Ranked minibinder variants against uroporphyrin-III C-methyltransferase

The target is bacterial uroporphyrin-III C-methyltransferase.

Target sequence: MIKTKRVYEPKEETDGLRILVDRLWPRGIKKDKIDLWLKDIAPSDEIRKFYHESKDFEAFKKKYIEELKEKDTKELLELAKQNTITLLYASKEPQNNAVVLKEYLDWILEKQK

Starting binder sequence: MSKAERVYDDMIMEFGGYGSPGNEKEFNAILSKYEKISSKLSLEDLKELKKQVEKYRKEAEFEGQIFDPALSPKESDRVIAVIQKLIDEKEQ

The predicted pose of the binder on its target:
């Protein structure tokens, strides 16, 4: 099971493995709150700049999914098969990179059934 | 993972968790700790570490999501200055 959660929300045992998927470590978060920091899975600077300028989330999502197809997601997929995992993000926006990543991984897991 | 990347990750996480804004004593303690750790790196690793902090500084200035990164630009500049001092010492 794959969940998303804002990193500043309280840690809960139901979170399972807590995985930070932002490129930048957020201020105020101690290392012991995060089981794994996968900064390389985060969107590239180019896509982040595109989203900043355009504010077009649907276009950002499409571009980020194209990047994810070129990235190694095997570790995340294996963790998700064996555990509940929670993808953590710092953004205040409900539409963000962690939500896109969850949708992408869920799609792959569904195809493997 | 390179030695430089391991030092970078550890340092950023520690600044994020302990180096609160406005706590100069704690910031300087972390900076001194990582100056000592970094002084043992090769010149090549020091240059790579500097690049990673410079990239962090640039990315932190540019944000689509509103949040506070572990290091402000001013704090990043102080970290970069320490790494550059170590580079200069090894090149002499």
């Amino acid at each position: 099971m794959i969940k998303t959660k804002r990193v500043y929300e309280p840690k809960e045992e139901t979170d399972g493995l807590r995985i930070l998927v932002d490129r930048l470590w957020p201020r105020g978060i101690k290392k012991d709150k995060i089981d794994l920091w996968l900064k390389d899975i985060a969107p590239s600077d180019e896509i982040r700049k595109f989203y900043h300028e355009s504010k077009d989330f649907e276009a950002f999502k499409k571009k980020y999914i194209e990047e994810l197809k070129e990235k190694d997601t095997k570790e995340l997929l294996e963790l998700a098969k064996q555990n509940t995992i929670t993808l953590l993000y710092a953004s205040k926006e409900p539409q963000n990179n962690a939500v896109v990543l969850k949708e992408y991984l869920d799609w792959i897991l569904e195809k493997q059934k | 993972m390179s030695k430089a990347e391991r030092v970078y990750d550890d340092m950023i996480m520690e600044f994020g968790g302990y180096g609160s804004p406005g706590n100069e004593k704690e910031f300087n303690a972390i900076l001194s700790k990582y100056e000592k750790i970094s002084s043992k790196l090769s010149l090549e690793d020091l240059k790579e570490l500097k690049k990673q902090v410079e990239k962090y500084r640039k990315e932190a200035e540019f944000e689509g999501q509103i949040f506070d990164p572990a290091l402000s630009p001013k704090e990043s500049d102080r970290v970069i200055a320490v790494i550059q001092k170590l580079i200069d010492e090894k090149e002499q």

All structures and binding effects described here are computed, not measured.

Trial 1 makes the swap F62->I in binder helix 3, where F62 rests against target R48, K49 and H52. Predicted binding is essentially unchanged, and the start remains the running best. I62 retains only H52, suggesting that the ring's wider reach adds little.

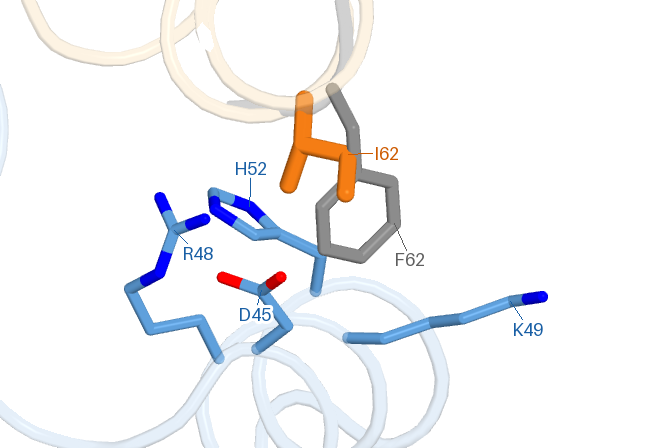
F62->I, with the old side chain gray, the new one orange and target D45, R48, K49 and H52 blue. Each close-up shows one of several predicted models, with close polar atoms joined by dashes; only those that persist from model to model count as bonds in the text.

Trial 2 tests E59->W in helix 3, where E59 meets target R23, L24 and the similarly charged D45. The calculation shows no preference. W59 touches the same residues without the repulsion, so removing that charge appears insufficient.

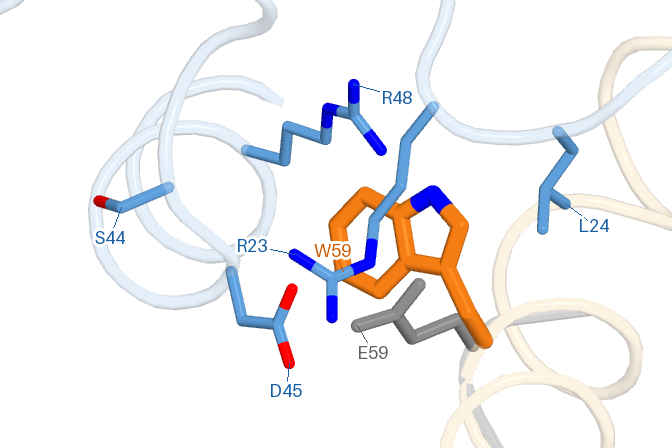
E59->W beside target R23, L24 and D45.

Trial 3 combines G17->Q in helix 1 with A70->D in a loop. G17 grazes target I29 and K30, while A70 lies against target W25 and hydrogen-bonds through its backbone to W25 and R27. The variant is a far poorer predicted binder. It cannot be placed reliably; either larger side chain may obstruct a close approach.

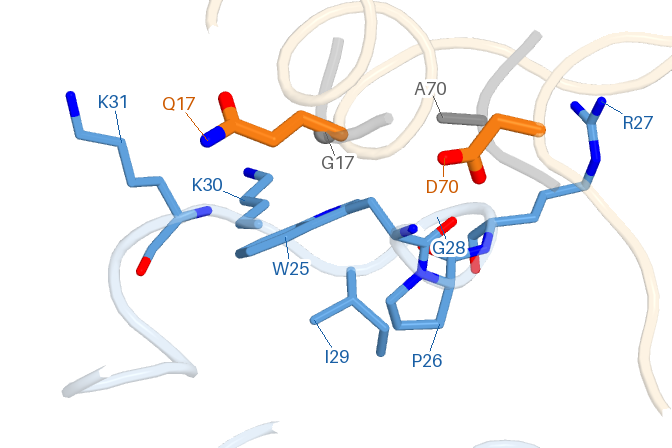
G17->Q and A70->D along target W25 to K31.

Trial 4 pairs E63->A, at a helix 3 position skirting target R48 and H52, with A70->I beside target W25 and R27. The modelled interface deteriorates. A63 makes only marginal contact, and I70 loses the alanine's backbone hydrogen bonds. Branching may push the loop away, although neither swap is isolated.

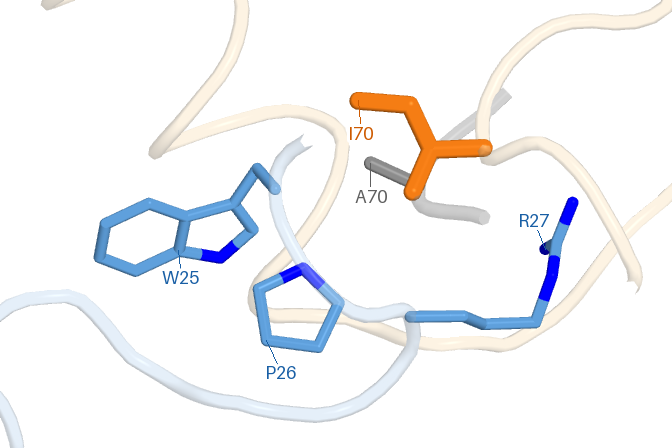
A70->I beside target W25, P26 and R27.

Trial 5 shortens the acid facing target R23, L24 and D45 with E59->D. The modelled interaction holds steady. D59 forms salt bridges to target R23 and R48, and binder K55 pairs with target D45. Continued repulsion between D59 and D45, or the cost of desolvating charges, may offset these gains.

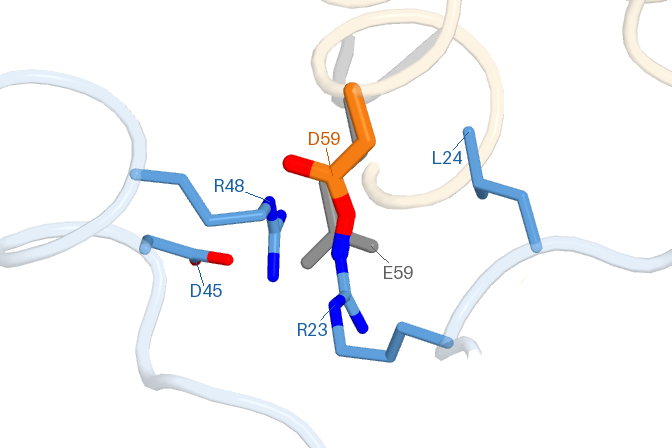
E59->D among target R23, L24, D45 and R48.

Trial 6 applies D68->E and P69->V to loop residues whose backbones hydrogen-bond to target R27. By the model, binding is about as likely as before. Those bonds persist, and V69 reaches target L24, while E68 no longer leans on R27 and binder E5 loses its salt bridge to target K39. The preserved backbone bonding probably explains the tolerance.

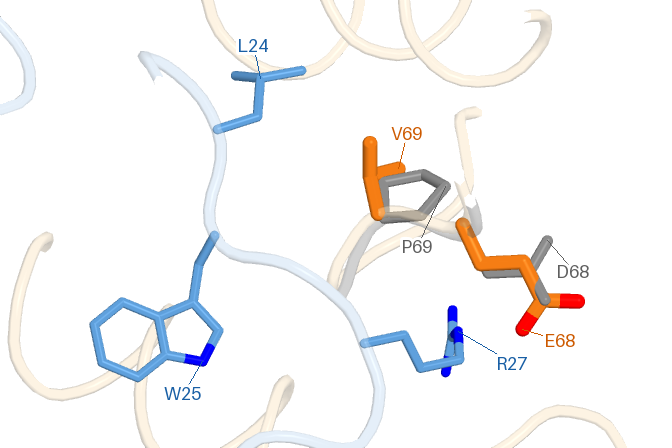
D68->E and P69->V near target L24, W25 and R27.

Trial 7 introduces Q65->E in helix 3, where Q65 brushes target H52. The calculation ranks it level with the start, still the running best. E65 only skims target K92, and a new backbone hydrogen bond from binder I66 to K92 apparently adds little.

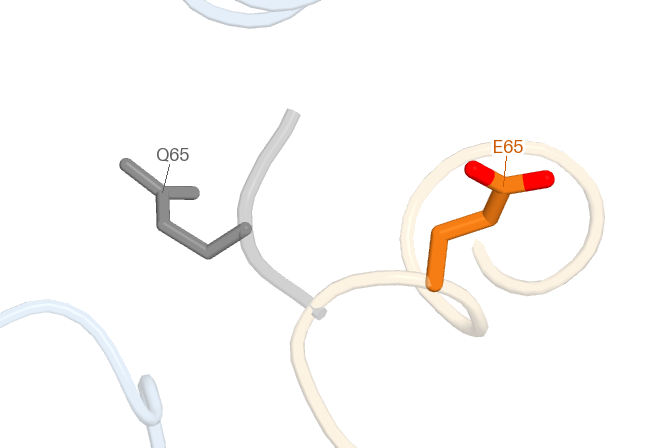
Q65->E, with the old binder laid onto the new pose and no target residue close enough to draw.

Trial 8 combines Y56->W and E59->S in helix 3. Y56 contacts target L24, and E59 contacts target R23, L24 and D45. The modelled interaction gets much stronger, and both swaps enter the running best. W56 spans target L24, W25 and W37, while S59 keeps L24 and hydrogen-bonds to D45. The indole plausibly buries more hydrophobic surface as the hydroxyl replaces a repulsive charge, but their contributions cannot be separated.

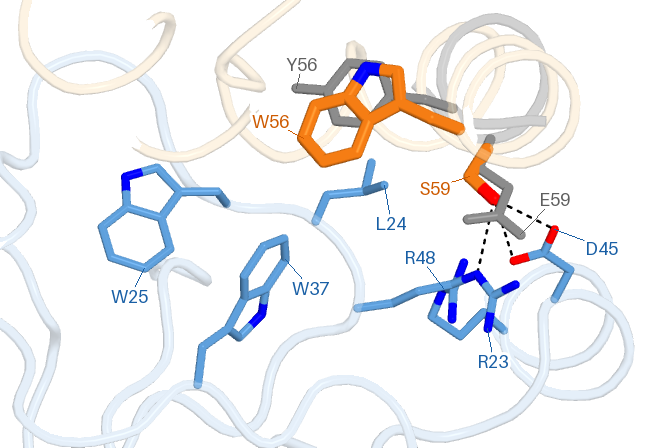
Y56->W and E59->S with target L24, W25, W37 and D45.

Trial 9 makes E5->D in helix 1, where E5 now has no lasting target contact, and A70->D, where the alanine bonds to target W25 and R27. The pair is strongly disfavored by the calculation. No dependable binding geometry emerges. A70->D is shared with trial 3, making it the likelier cause.

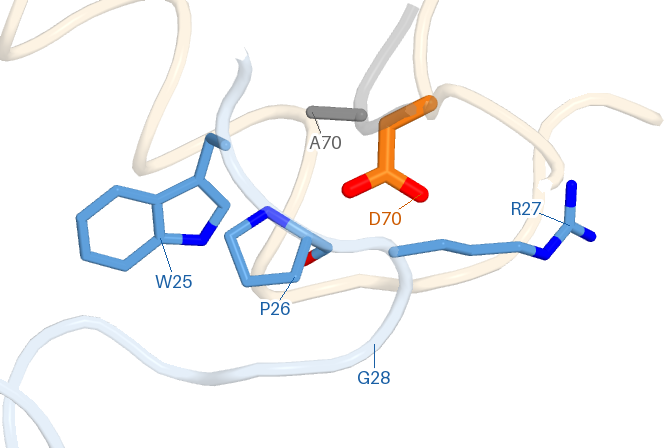
A70->D beside target W25, P26, R27 and G28.

Trial 10 tests G16->W in helix 1, where the glycine shares a backbone hydrogen bond with target G28. This variant is far less likely to bind, by the model. Its placement is uncertain, probably because such closely apposed backbones leave no room for an indole.

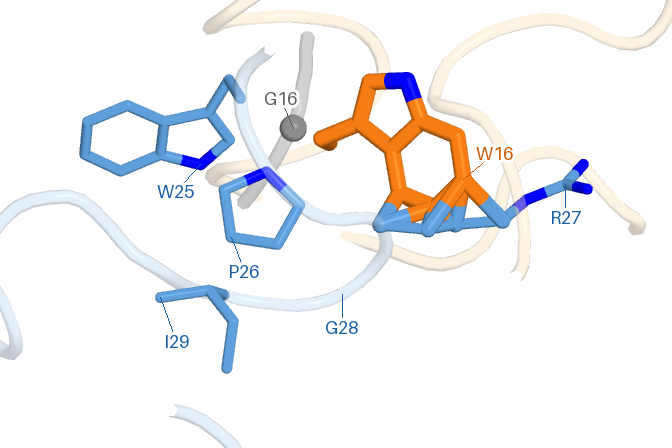
G16->W along target W25 to I29.

Trial 11 makes I66->Y at the end of helix 3, where I66 just reaches target S91. The result is a better predicted binder and becomes the running best. Y66 lies against target E93, although binder F62 loses contact with target R48. The longer aromatic side chain seems to cover surface beyond the reach of isoleucine.

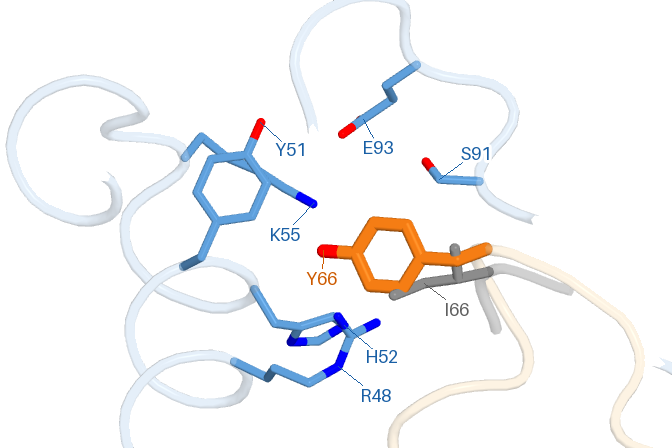
I66->Y near target H52, S91 and E93.

Trial 12 couples Y8->R in helix 1 with D68->H. Y8 rests on target K39, and D68 forms a salt bridge to target R27. The modelled interaction gets weaker. R8 puts positive charge near K39, while H68 keeps its backbone bond but loses the salt bridge. Either electrostatic change could be responsible.

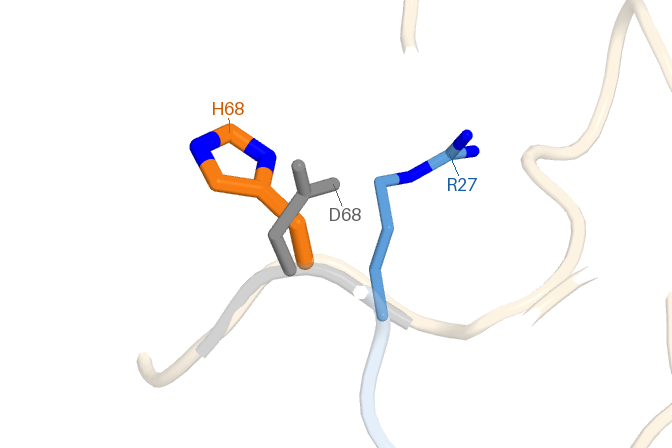
D68->H beside target R27.

Trial 13 joins F62->I, where F62 now touches target K49, with F67->I, at a loop position against target L24, P26 and A90. The modelled interface improves, and both swaps are carried forward. I62 meets target D45 and K49, and I67 retains L24 and A90. Binder E63 takes over from binder Q65 in hydrogen-bonding to target H52, while Y66 leaves target E93. Smaller side chains may let helix 3 settle differently. F62->I was neutral in trial 1, but in another background, so credit remains unassigned.

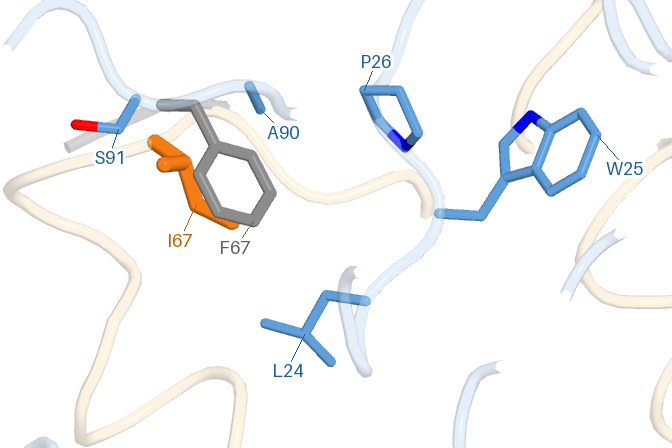
F67->I near target L24, P26 and A90.

Trial 14 places G19->Q in a loop that lightly touches target R27 and G28. Predicted binding hardly moves, and the swap is not kept. Q19 finds no stable partner and presumably faces solvent.

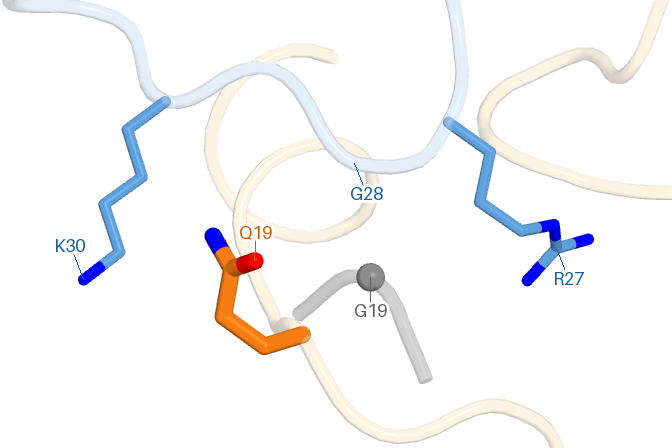
G19->Q near target R27, G28 and K30.

Trial 15 tests S59->K, replacing the serine that touches target L24 and hydrogen-bonds to target D45. The modelled interface deteriorates sharply. K59 contacts target R23 and L24 and forms a salt bridge to D45, but binder Y8, W56 and I62 lose target K39, W37 and D45, respectively. Since tryptophan was tolerated here earlier, size alone is a doubtful explanation; a long cation near R23 may displace the helix.

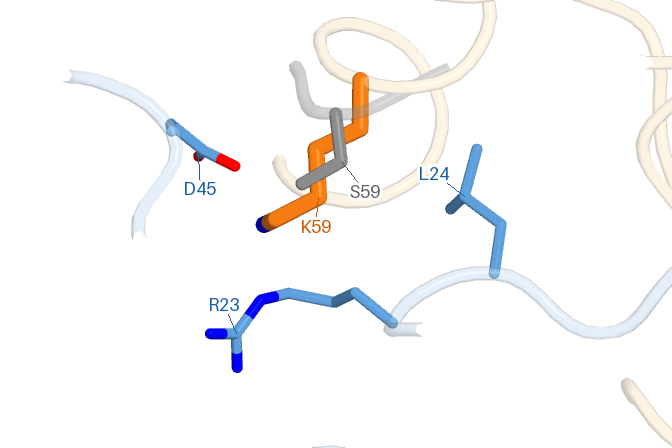
S59->K beside target R23, L24 and D45.

Trial 16 combines E63->D and A70->I. E63 now contacts target L24, forms a salt bridge to target R48 and hydrogen-bonds to target H52, while A70 still holds target W25 and R27. The calculation heavily disfavors the variant. It yields no trustworthy complex. The shorter acid may fall short of its partners, compounding the crowding suspected for I70 in trial 4.

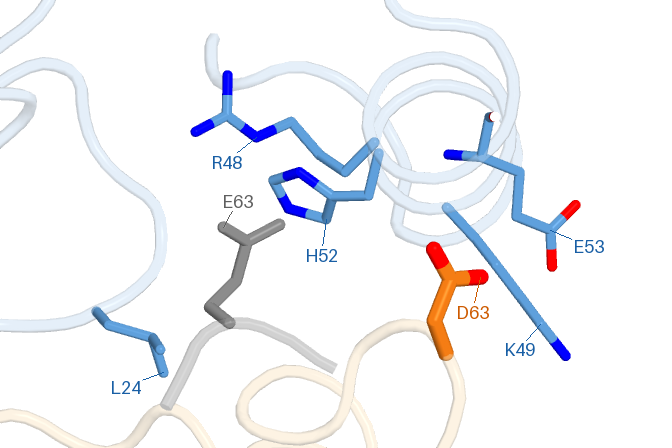
E63->D near target L24, R48 and H52, with the variant laid onto the earlier design's pose.

Trial 17 examines D68->E alone, where D68 engages target R27 through packing, a salt bridge and a backbone hydrogen bond. It is an equivalent predicted binder, and the running best stands. E68 preserves only the backbone bond, which suggests that the salt bridge is dispensable.

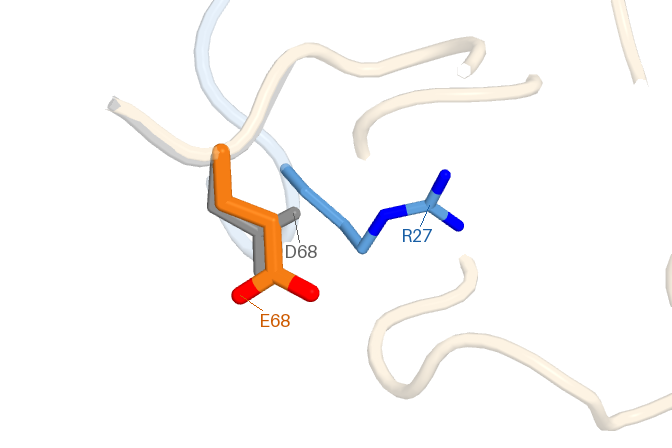
D68->E beside target R27.

The best design overall comes from trial 13 and carries Y56->W, E59->S, F62->I, I66->Y and F67->I. It is a far better predicted binder than the start, with a confidently modelled interface.

Final binder sequence: MSKAERVYDDMIMEFGGYGSPGNEKEFNAILSKYEKISSKLSLEDLKELKKQVEKWRKSAEIEGQYIDPALSPKESDRVIAVIQKLIDEKEQ

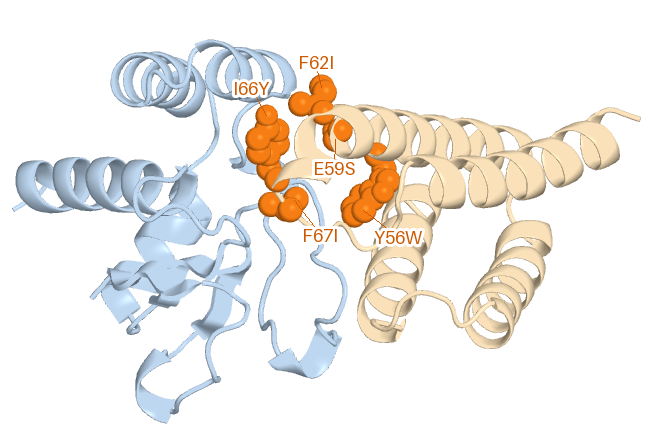
The final complex, with the target pale blue, the binder pale orange and side chains that differ from the start as orange spheres.

The predictions favor hydrophobic cover for target L24, W25 and W37, supplied by a large aromatic at binder position 56 together with I12, M13 and I67. Along helix 3, they favor a small hydrogen-bonding residue at 59 facing target D45 (tested only with W56), glutamate at 63 reaching target R48 and H52, and tyrosine at 66. Isoleucines at 62 and 67 are favored as a pair. Binder acids D9 and E75 complement target K39 and R27, respectively, while backbone hydrogen bonds from G16 and residues 68 to 70 hold the target loop from W25 to G28. The calculations argue for keeping G16 and A70 small, and against lysine at 59. Less certainly, they also argue against a positive charge beside target K39 or removing the acid at binder position 68.